# Mutating a minibinder against a bacterial MobA-like protein

A tryptophan in a loop marked one side of the binding site on the target, a bacterial molybdopterin-guanine dinucleotide biosynthesis protein A like protein. Elsewhere, the site mixed acidic and hydrophobic residues.

Target sequence: MLKDITSVQPLENYQLHLKFEDNQEGVVDISQLIEFTGIFAPLQDLTYFNQVKLNPEWGTIYWENGADLDPDVLYCIVTNQIISTYEKASFR

Starting minibinder, 89 residues: SRERALRRLALIAREVYEAIREAYGEDVADRLVRKLETGKLSSEDRSIVRSAKAKVAEKYRGDRELQQLAVFRSSDSLLKAYLEQLRAQ

The two are predicted to dock like this:
């Protein structure tokens, strides 16, 4: 079952503490997940990265330039589930 | 460049739409895109788009920039990007 993000807190470096609607929570290092290119390029600046916002109606996190990160992928990472889209692409 | 980044996002957005259309038909794919004119995708809608995103991520596994757009951009933002392409025509 897909879960909305209910809380985001920037930590050190590119780490985000995330809490989901089912009270699962954890820390994710975004720099280990994505390359800072294209729409994600501004996120390499930590001052800008730390301006991440939560849209509580949509359950998503985003930045002012329109970048966002898929909450379903983040949930799988926090709960140590296999991310079929990413797992297949990264570990073949 | 910014224009190159937008073209790559537009490509992945179109690829995701096409994967939905192939798997579920044009009526389903168009309803999902139109739904974003006034609201957000439901949990069931996101499951449909997630399966399409998986196919696109596999197709582009040789291009990290394109692959990560398919994997990490939200279902809503990808279909909104496709809707933007339709409106620019």
């Amino acid at each position: 079952m897909l879960k909305d993000i209910t809380s985001v807190q920037p930590l050190e470096n590119y780490q985000l503490h995330l809490k989901f609607e089912d009270n699962q929570e954890g820390v994710v290092d975004i720099s280990q997940l994505i390359e800072f290119t294209g729409i994600f390029a501004p996120l390499q600046d930590l001052t800008y990265f730390n301006q991440v916002k939560l849209n509580p109606e949509w359950g998503t996190i985003y930045w002012e330039n329109g970048a966002d990160l898929d909450p379903d992928v983040l949930y799988c990472i926090v709960t140590n589930q296999i991310i079929s889209t990413y797992e297949k692409a990264s570990f073949r | 460049s910014r224009e190159r980044a937008l073209r790559r996002l537009a490509l992945i957005a179109r690829e995701v739409y096409e994967a939905i259309r192939e798997a579920y038909g044009e009526d389903v794919a168009d309803r999902l895109v139109r739904k974003l004119e006034t609201g957000k995708l439901s949990s069931e809608d996101r499951s449909i788009v997630r399966s399409a995103k998986a196919k696109v991520a596999e197709k582009y596994r040789g291009d990290r920039e394109l692959q990560q757009l398919a994997v990490f951009r939200s279902s809503d933002s990808l279909l909104k990007a496709y809707l933007e392409q339709l409106r620019a025509q």

All structures and outcomes were computed, not measured in experiments. Each round mutated the incumbent, the best binder so far, and mutations were carried forward only if they improved on it.

## Round 1: Gln68 to Tyr, Val71 to Trp

The model's verdict on Gln68 to Tyr with Val71 to Trp, both in helix 4, was greatly impaired binding. Trp71 still lay against target Tyr86, but Tyr68 lost glutamine's hydrogen bonds to target Thr37 and the Glu35 backbone, a plausible cause.

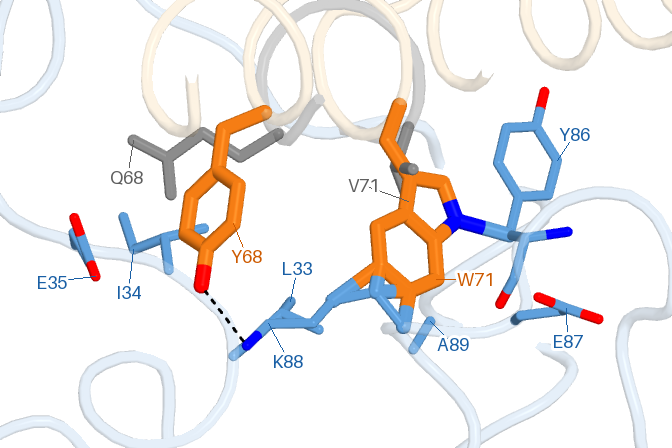
Gln68 to Tyr and Val71 to Trp, old side chains gray and new orange, with target residues including Glu35 and Tyr86 in blue. Here and below, any dashes link polar atoms that lie close in one sampled model; some don't hold up in repeat predictions, and the text doesn't count them.

## Round 2: Lys53 to Gly, Ala54 to Met

With Lys53 to Gly and Ala54 to Met, predicted binding went down. Met54 gained packing against target Thr85 and Tyr86, but the salt bridge from Lys53 to target Asp70 vanished. Glycine may also have loosened helix 3.

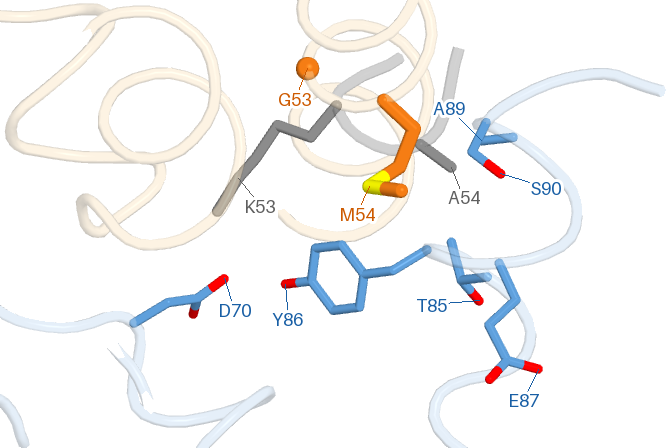
Lys53 to Gly and Ala54 to Met, with target Asp70, Thr85 and Tyr86.

## Round 3: Arg64 to Pro, Gln67 to Ala

Bearing Arg64 to Pro and Gln67 to Ala, the binder was predicted to bind about as strongly. These helix 4 positions let go of target Leu33, Glu35 and Ala89, suggesting that their contacts were dispensable.

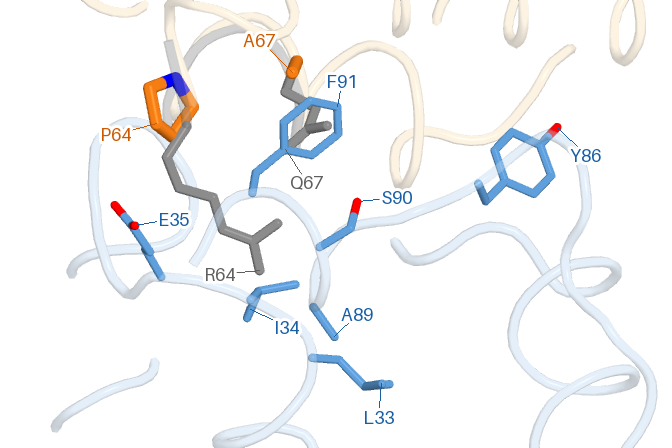
Arg64 to Pro and Gln67 to Ala, with target Leu33, Glu35 and Ala89.

## Round 4: Ala5 to Ser, Arg64 to Leu

Modelling Ala5 to Ser with Arg64 to Leu returned essentially unaltered binding. Ser5, in helix 1, only grazed target Gly38, where alanine had rested. Leu64 stayed against target Glu35, and the lost hydrogen bond to target Leu33 again seemed unimportant.

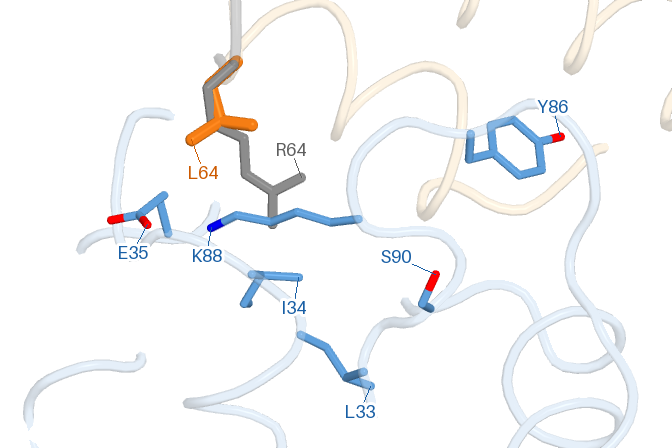
Arg64 to Leu, with target Leu33 and Glu35.

## Round 5: Ser47 to Arg, Gln68 to Ser

Predicted binding fell sharply with Ser47 to Arg and Gln68 to Ser. Position 47, in helix 3, made little contact either way. Serine was probably too short to replace Gln68's hydrogen bonds and its packing against target Glu35 and Phe40.

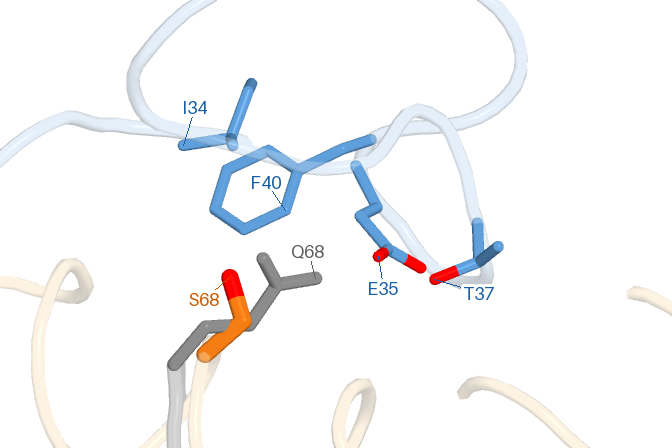
Gln68 to Ser, with target Glu35, Thr37 and Phe40.

## Round 6: Gln67 to Leu, Phe72 to Lys

Carrying Gln67 to Leu and Phe72 to Lys, the binder was expected to bind far less strongly. The pose moved, and position 67 traded target Ala89 for Ser90. Lys72 kept the backbone hydrogen bond to target Asp70 but left Ile34, Leu69, Val73 and Tyr86, a hydrophobic target patch that probably suited a charge poorly.

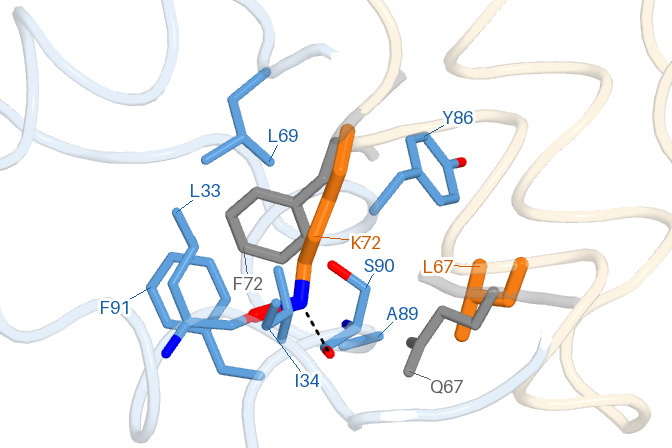
Gln67 to Leu and Phe72 to Lys, with target Ile34, Leu69 and Ser90.

## Round 7: Ser75 to His, Ser77 to Leu

The computed result of Ser75 to His with Ser77 to Leu, in helix 5, was impaired binding. His75 gained hydrogen bonds to target Asp70 and Asp72. Leu77, however, replaced a hydrogen bond to target Asp68 with nonpolar contact, perhaps costing more.

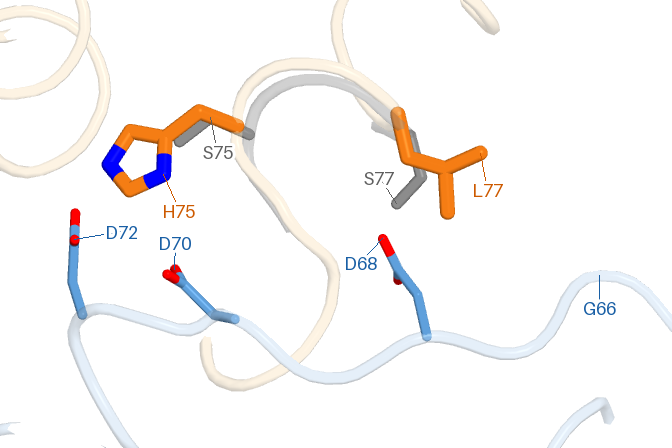
Ser75 to His and Ser77 to Leu, with target Asp68, Asp70 and Asp72.

## Round 8: Glu65 to Ala, Gln68 to Lys

With Glu65 to Ala and Gln68 to Lys, predicted binding dropped steeply. Both original residues had touched target Thr37. The variant could not be placed reliably, so its contacts offered no explanation.

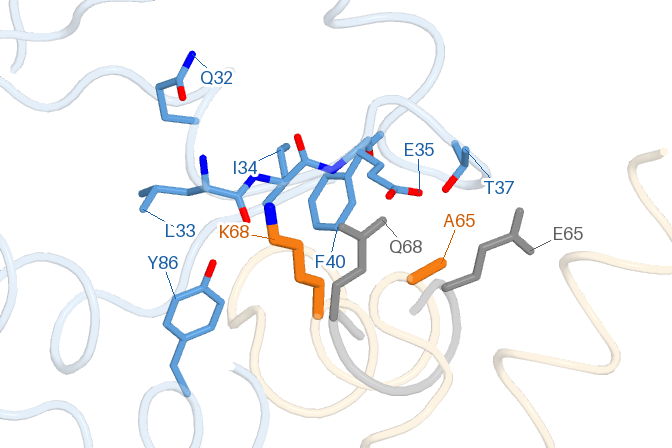
Glu65 to Ala and Gln68 to Lys, laid onto the earlier pose, with target Glu35, Thr37 and Phe40.

## Round 9: Ala5 to Tyr, Lys40 to Thr

Bearing Ala5 to Tyr and Lys40 to Thr, the binder bound far less strongly in the model. The bulky Tyr5 met target Ile39 instead of Gly38, while loop position 40 lost target Glu57 and Trp58. Either could have driven the accompanying shift in pose, in which binder Arg46 lost its salt bridges.

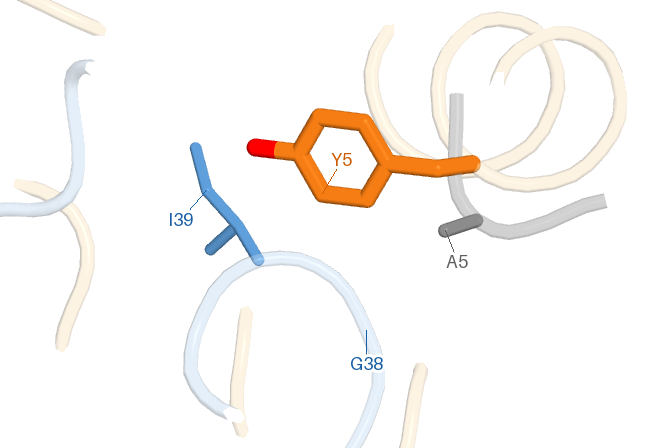
Ala5 to Tyr, with target Gly38 and Ile39.

## Round 10: Gly39 to Ala, Phe72 to Val

The prediction for Gly39 to Ala with Phe72 to Val was roughly unaltered binding. Loop position 39 still only brushed target Trp58. Val72 lost target Val73 and Tyr86 but kept Leu33, Ile34 and Leu69 and added Phe40, so a smaller hydrophobic residue apparently could serve.

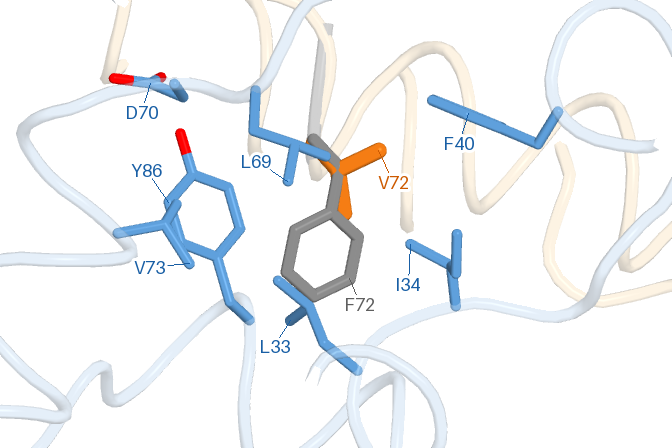
Phe72 to Val, with target Leu33, Ile34, Phe40 and Leu69.

## Round 11: Phe72 to Val, Ser77 to Asn

Computed binding went far down with Phe72 to Val and Ser77 to Asn. Val72 sat as in round 10, casting suspicion on Asn77. It still hydrogen-bonded to target Asp68 but also pressed against it, and binder Gln68 lost its bond to target Thr37. The extra bulk may have disturbed the fit.

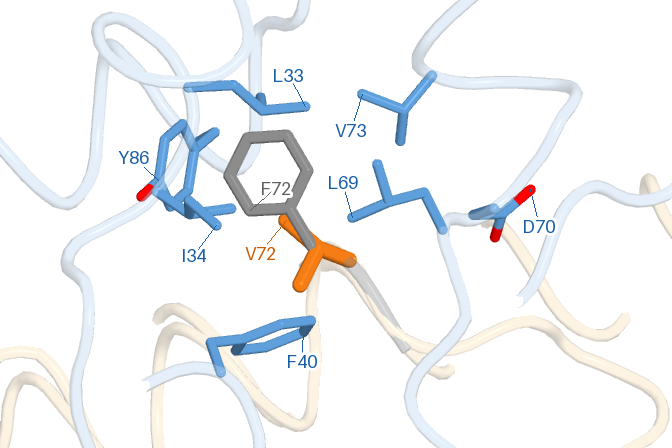
Phe72 to Val, with target Ile34, Phe40 and Leu69.

## Round 12: Gln67 to Ala, Arg73 to Met

With Gln67 to Ala and Arg73 to Met, the binder was predicted to bind more strongly and became the incumbent. Ala67 lost contact with target Ala89. Loop residue Met73 gave up arginine's salt bridge to target Asp68 and hydrogen bond to Gly66, nestling against target Phe40, Ala67 and Asp68. Since Ala67 had appeared in the neutral round 3, methionine's packing seemed the likelier cause, though it was never tested alone.

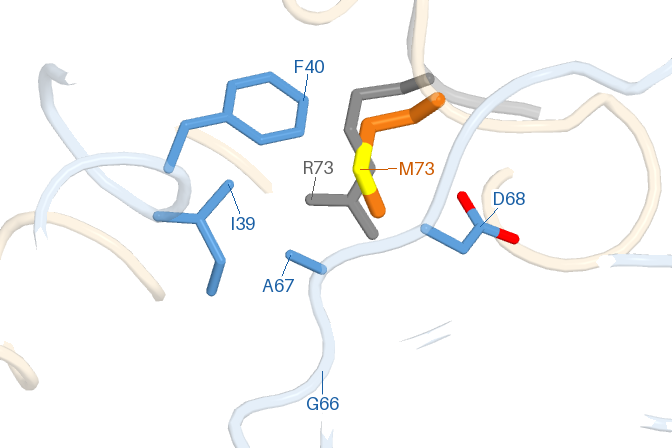
Arg73 to Met, with target Phe40, Ala67 and Asp68.

## Round 13: Glu58 to Pro, Lys80 to Arg

Modelling Glu58 to Pro with Lys80 to Arg gave severely impaired binding. Arg80 lost lysine's packing against target Trp58, and the pose changed. Binder Glu58 had hardly met the target, but proline may have distorted helix 3.

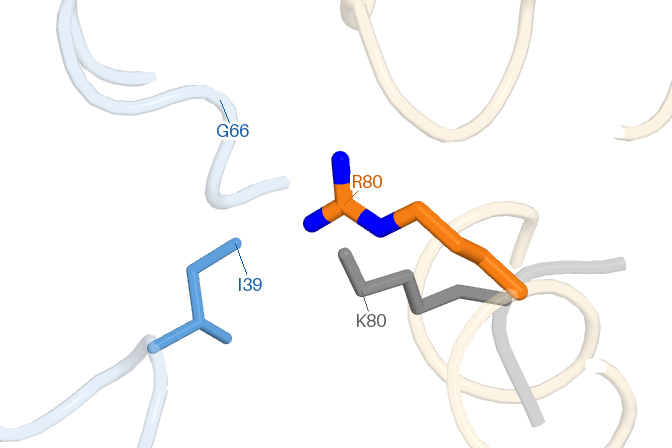
Lys80 to Arg, the old binder laid onto the new pose, with target Ile39 and Gly66.

## Round 14: Arg64 to His, Ala67 to Thr

Predicted binding stayed about level with Arg64 to His and Ala67 to Thr. His64 still touched target Glu35 without the incumbent's salt bridge, and Thr67 found no lasting partner. Both positions again looked tolerant.

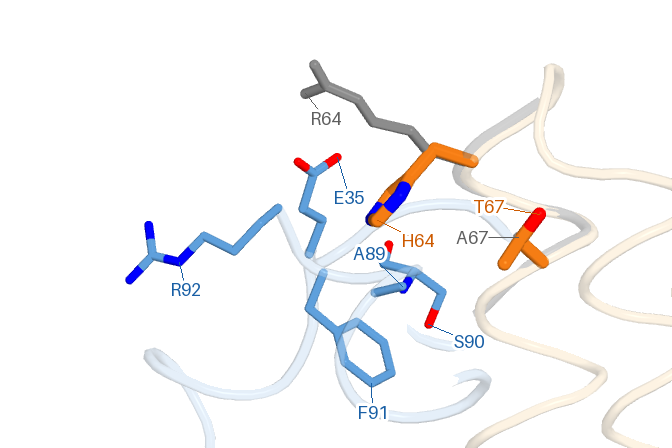
Arg64 to His and Ala67 to Thr, with target Glu35 and Ser90.

## Round 15: Arg2 to Tyr, Val71 to Ile

Carrying Arg2 to Tyr and Val71 to Ile, the binder had much the same predicted strength. Tyr2, in helix 1, preserved the hydrogen bond to the target's Asn65 backbone and reached target Ile39. Ile71 kept target Phe91 but lost Tyr86, so gain and loss may have cancelled.

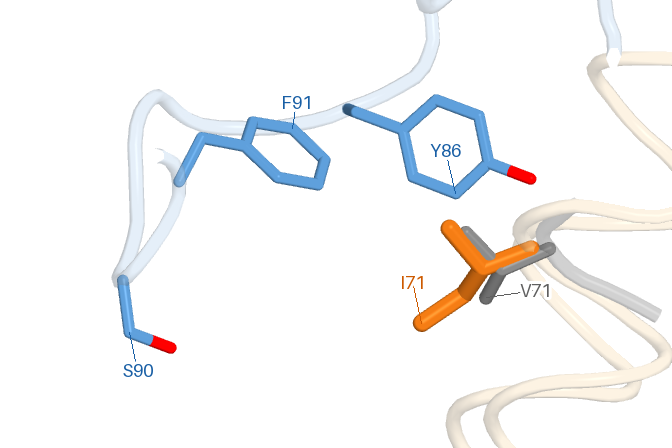
Val71 to Ile, with target Tyr86 and Phe91.

## Round 16: Gln68 to Asn, Ser75 to Glu

For Gln68 to Asn with Ser75 to Glu, the model reported greatly impaired binding. The shorter amide lost glutamine's hydrogen bonds to target Glu35 and Thr37, while Glu75 brought negative charge beside target Asp70 and Asp72. Both probably hurt.

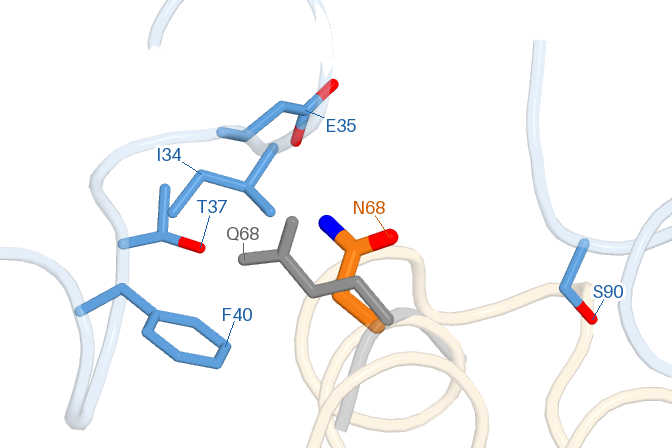
Gln68 to Asn, with target Glu35, Thr37 and Phe40.

## Round 17: Leu6 to Phe, Arg46 to Lys

With Leu6 to Phe and Arg46 to Lys, computed binding hardly moved. Position 6 remained at the fringe, near target Ile39. Lys46 stayed against target Leu2, and losing the salt bridge to target Asp4 seemed to cost little.

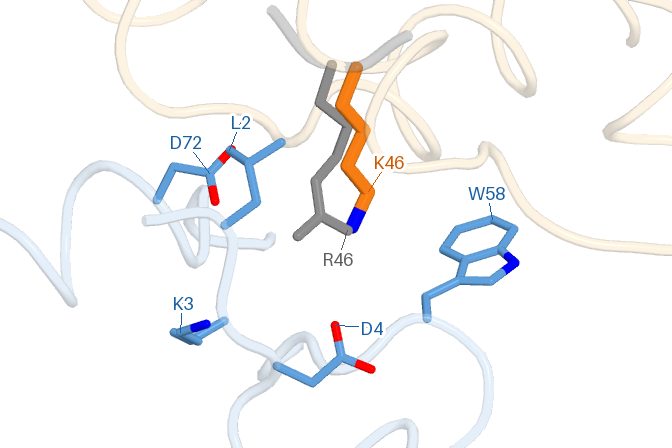
Arg46 to Lys, with target Leu2 and Asp4.

## Round 18: Arg50 to Asn, Asp76 to His

Bearing Arg50 to Asn and Asp76 to His, the binder was expected to bind more strongly and replaced the incumbent. In helix 3, Asn50 hydrogen-bonded to target Asp72, which arginine had only skimmed. His76 lay against target Trp58 as aspartate had, but removed a negative charge from a binder facing an acidic site. Either could have helped.

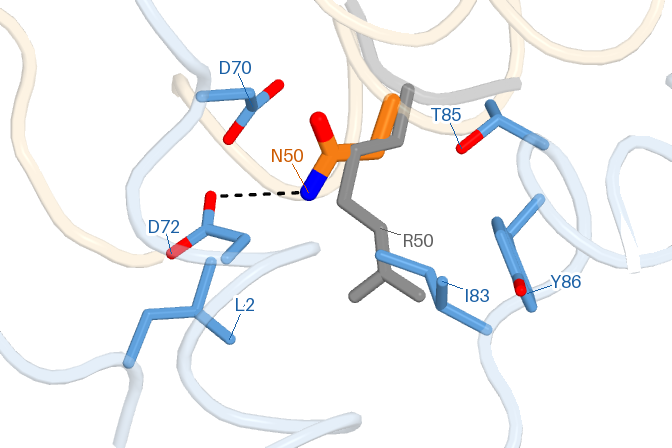
Arg50 to Asn, with target Asp72, Thr85 and Tyr86.

## The resulting design

The best design came from round 18 and combined Arg50 to Asn, Gln67 to Ala, Arg73 to Met and Asp76 to His. It was predicted to bind far better than the start, with a confidently modelled interface.

Final sequence: SRERALRRLALIAREVYEAIREAYGEDVADRLVRKLETGKLSSEDRSIVNSAKAKVAEKYRGDRELAQLAVFMSSHSLLKAYLEQLRAQ

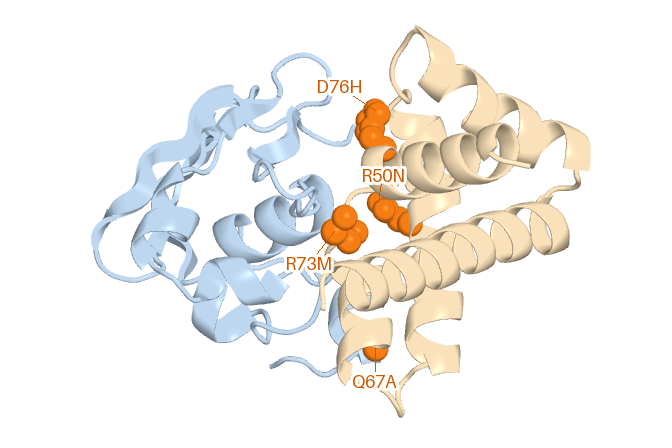
The final complex, target pale blue and binder pale orange, with side chains that differ from the start as orange spheres.

## What this target wants from a binder

The predictions favored keeping binder Gln68, whose amide reached target Glu35 and Thr37. Every variant replacing it fared far worse, although each carried a second mutation. They also favored a hydrophobic residue at 72, against target Leu33, Ile34 and Leu69, and methionine at 73, against target Phe40.

Facing the target's aspartates, the preferred binder had Asn50, Lys53 and small hydrogen-bonding serines at 74 and 77. Its Leu36, His76 and Lys80 rested against target Trp58, while positions 64 and 67 tolerated variety.

With the caveat that mutations came in pairs, the predictions argued against lysine at 72, larger residues at 77, an acid at 75, a bulky ring at 5, and glycine or proline within helix 3.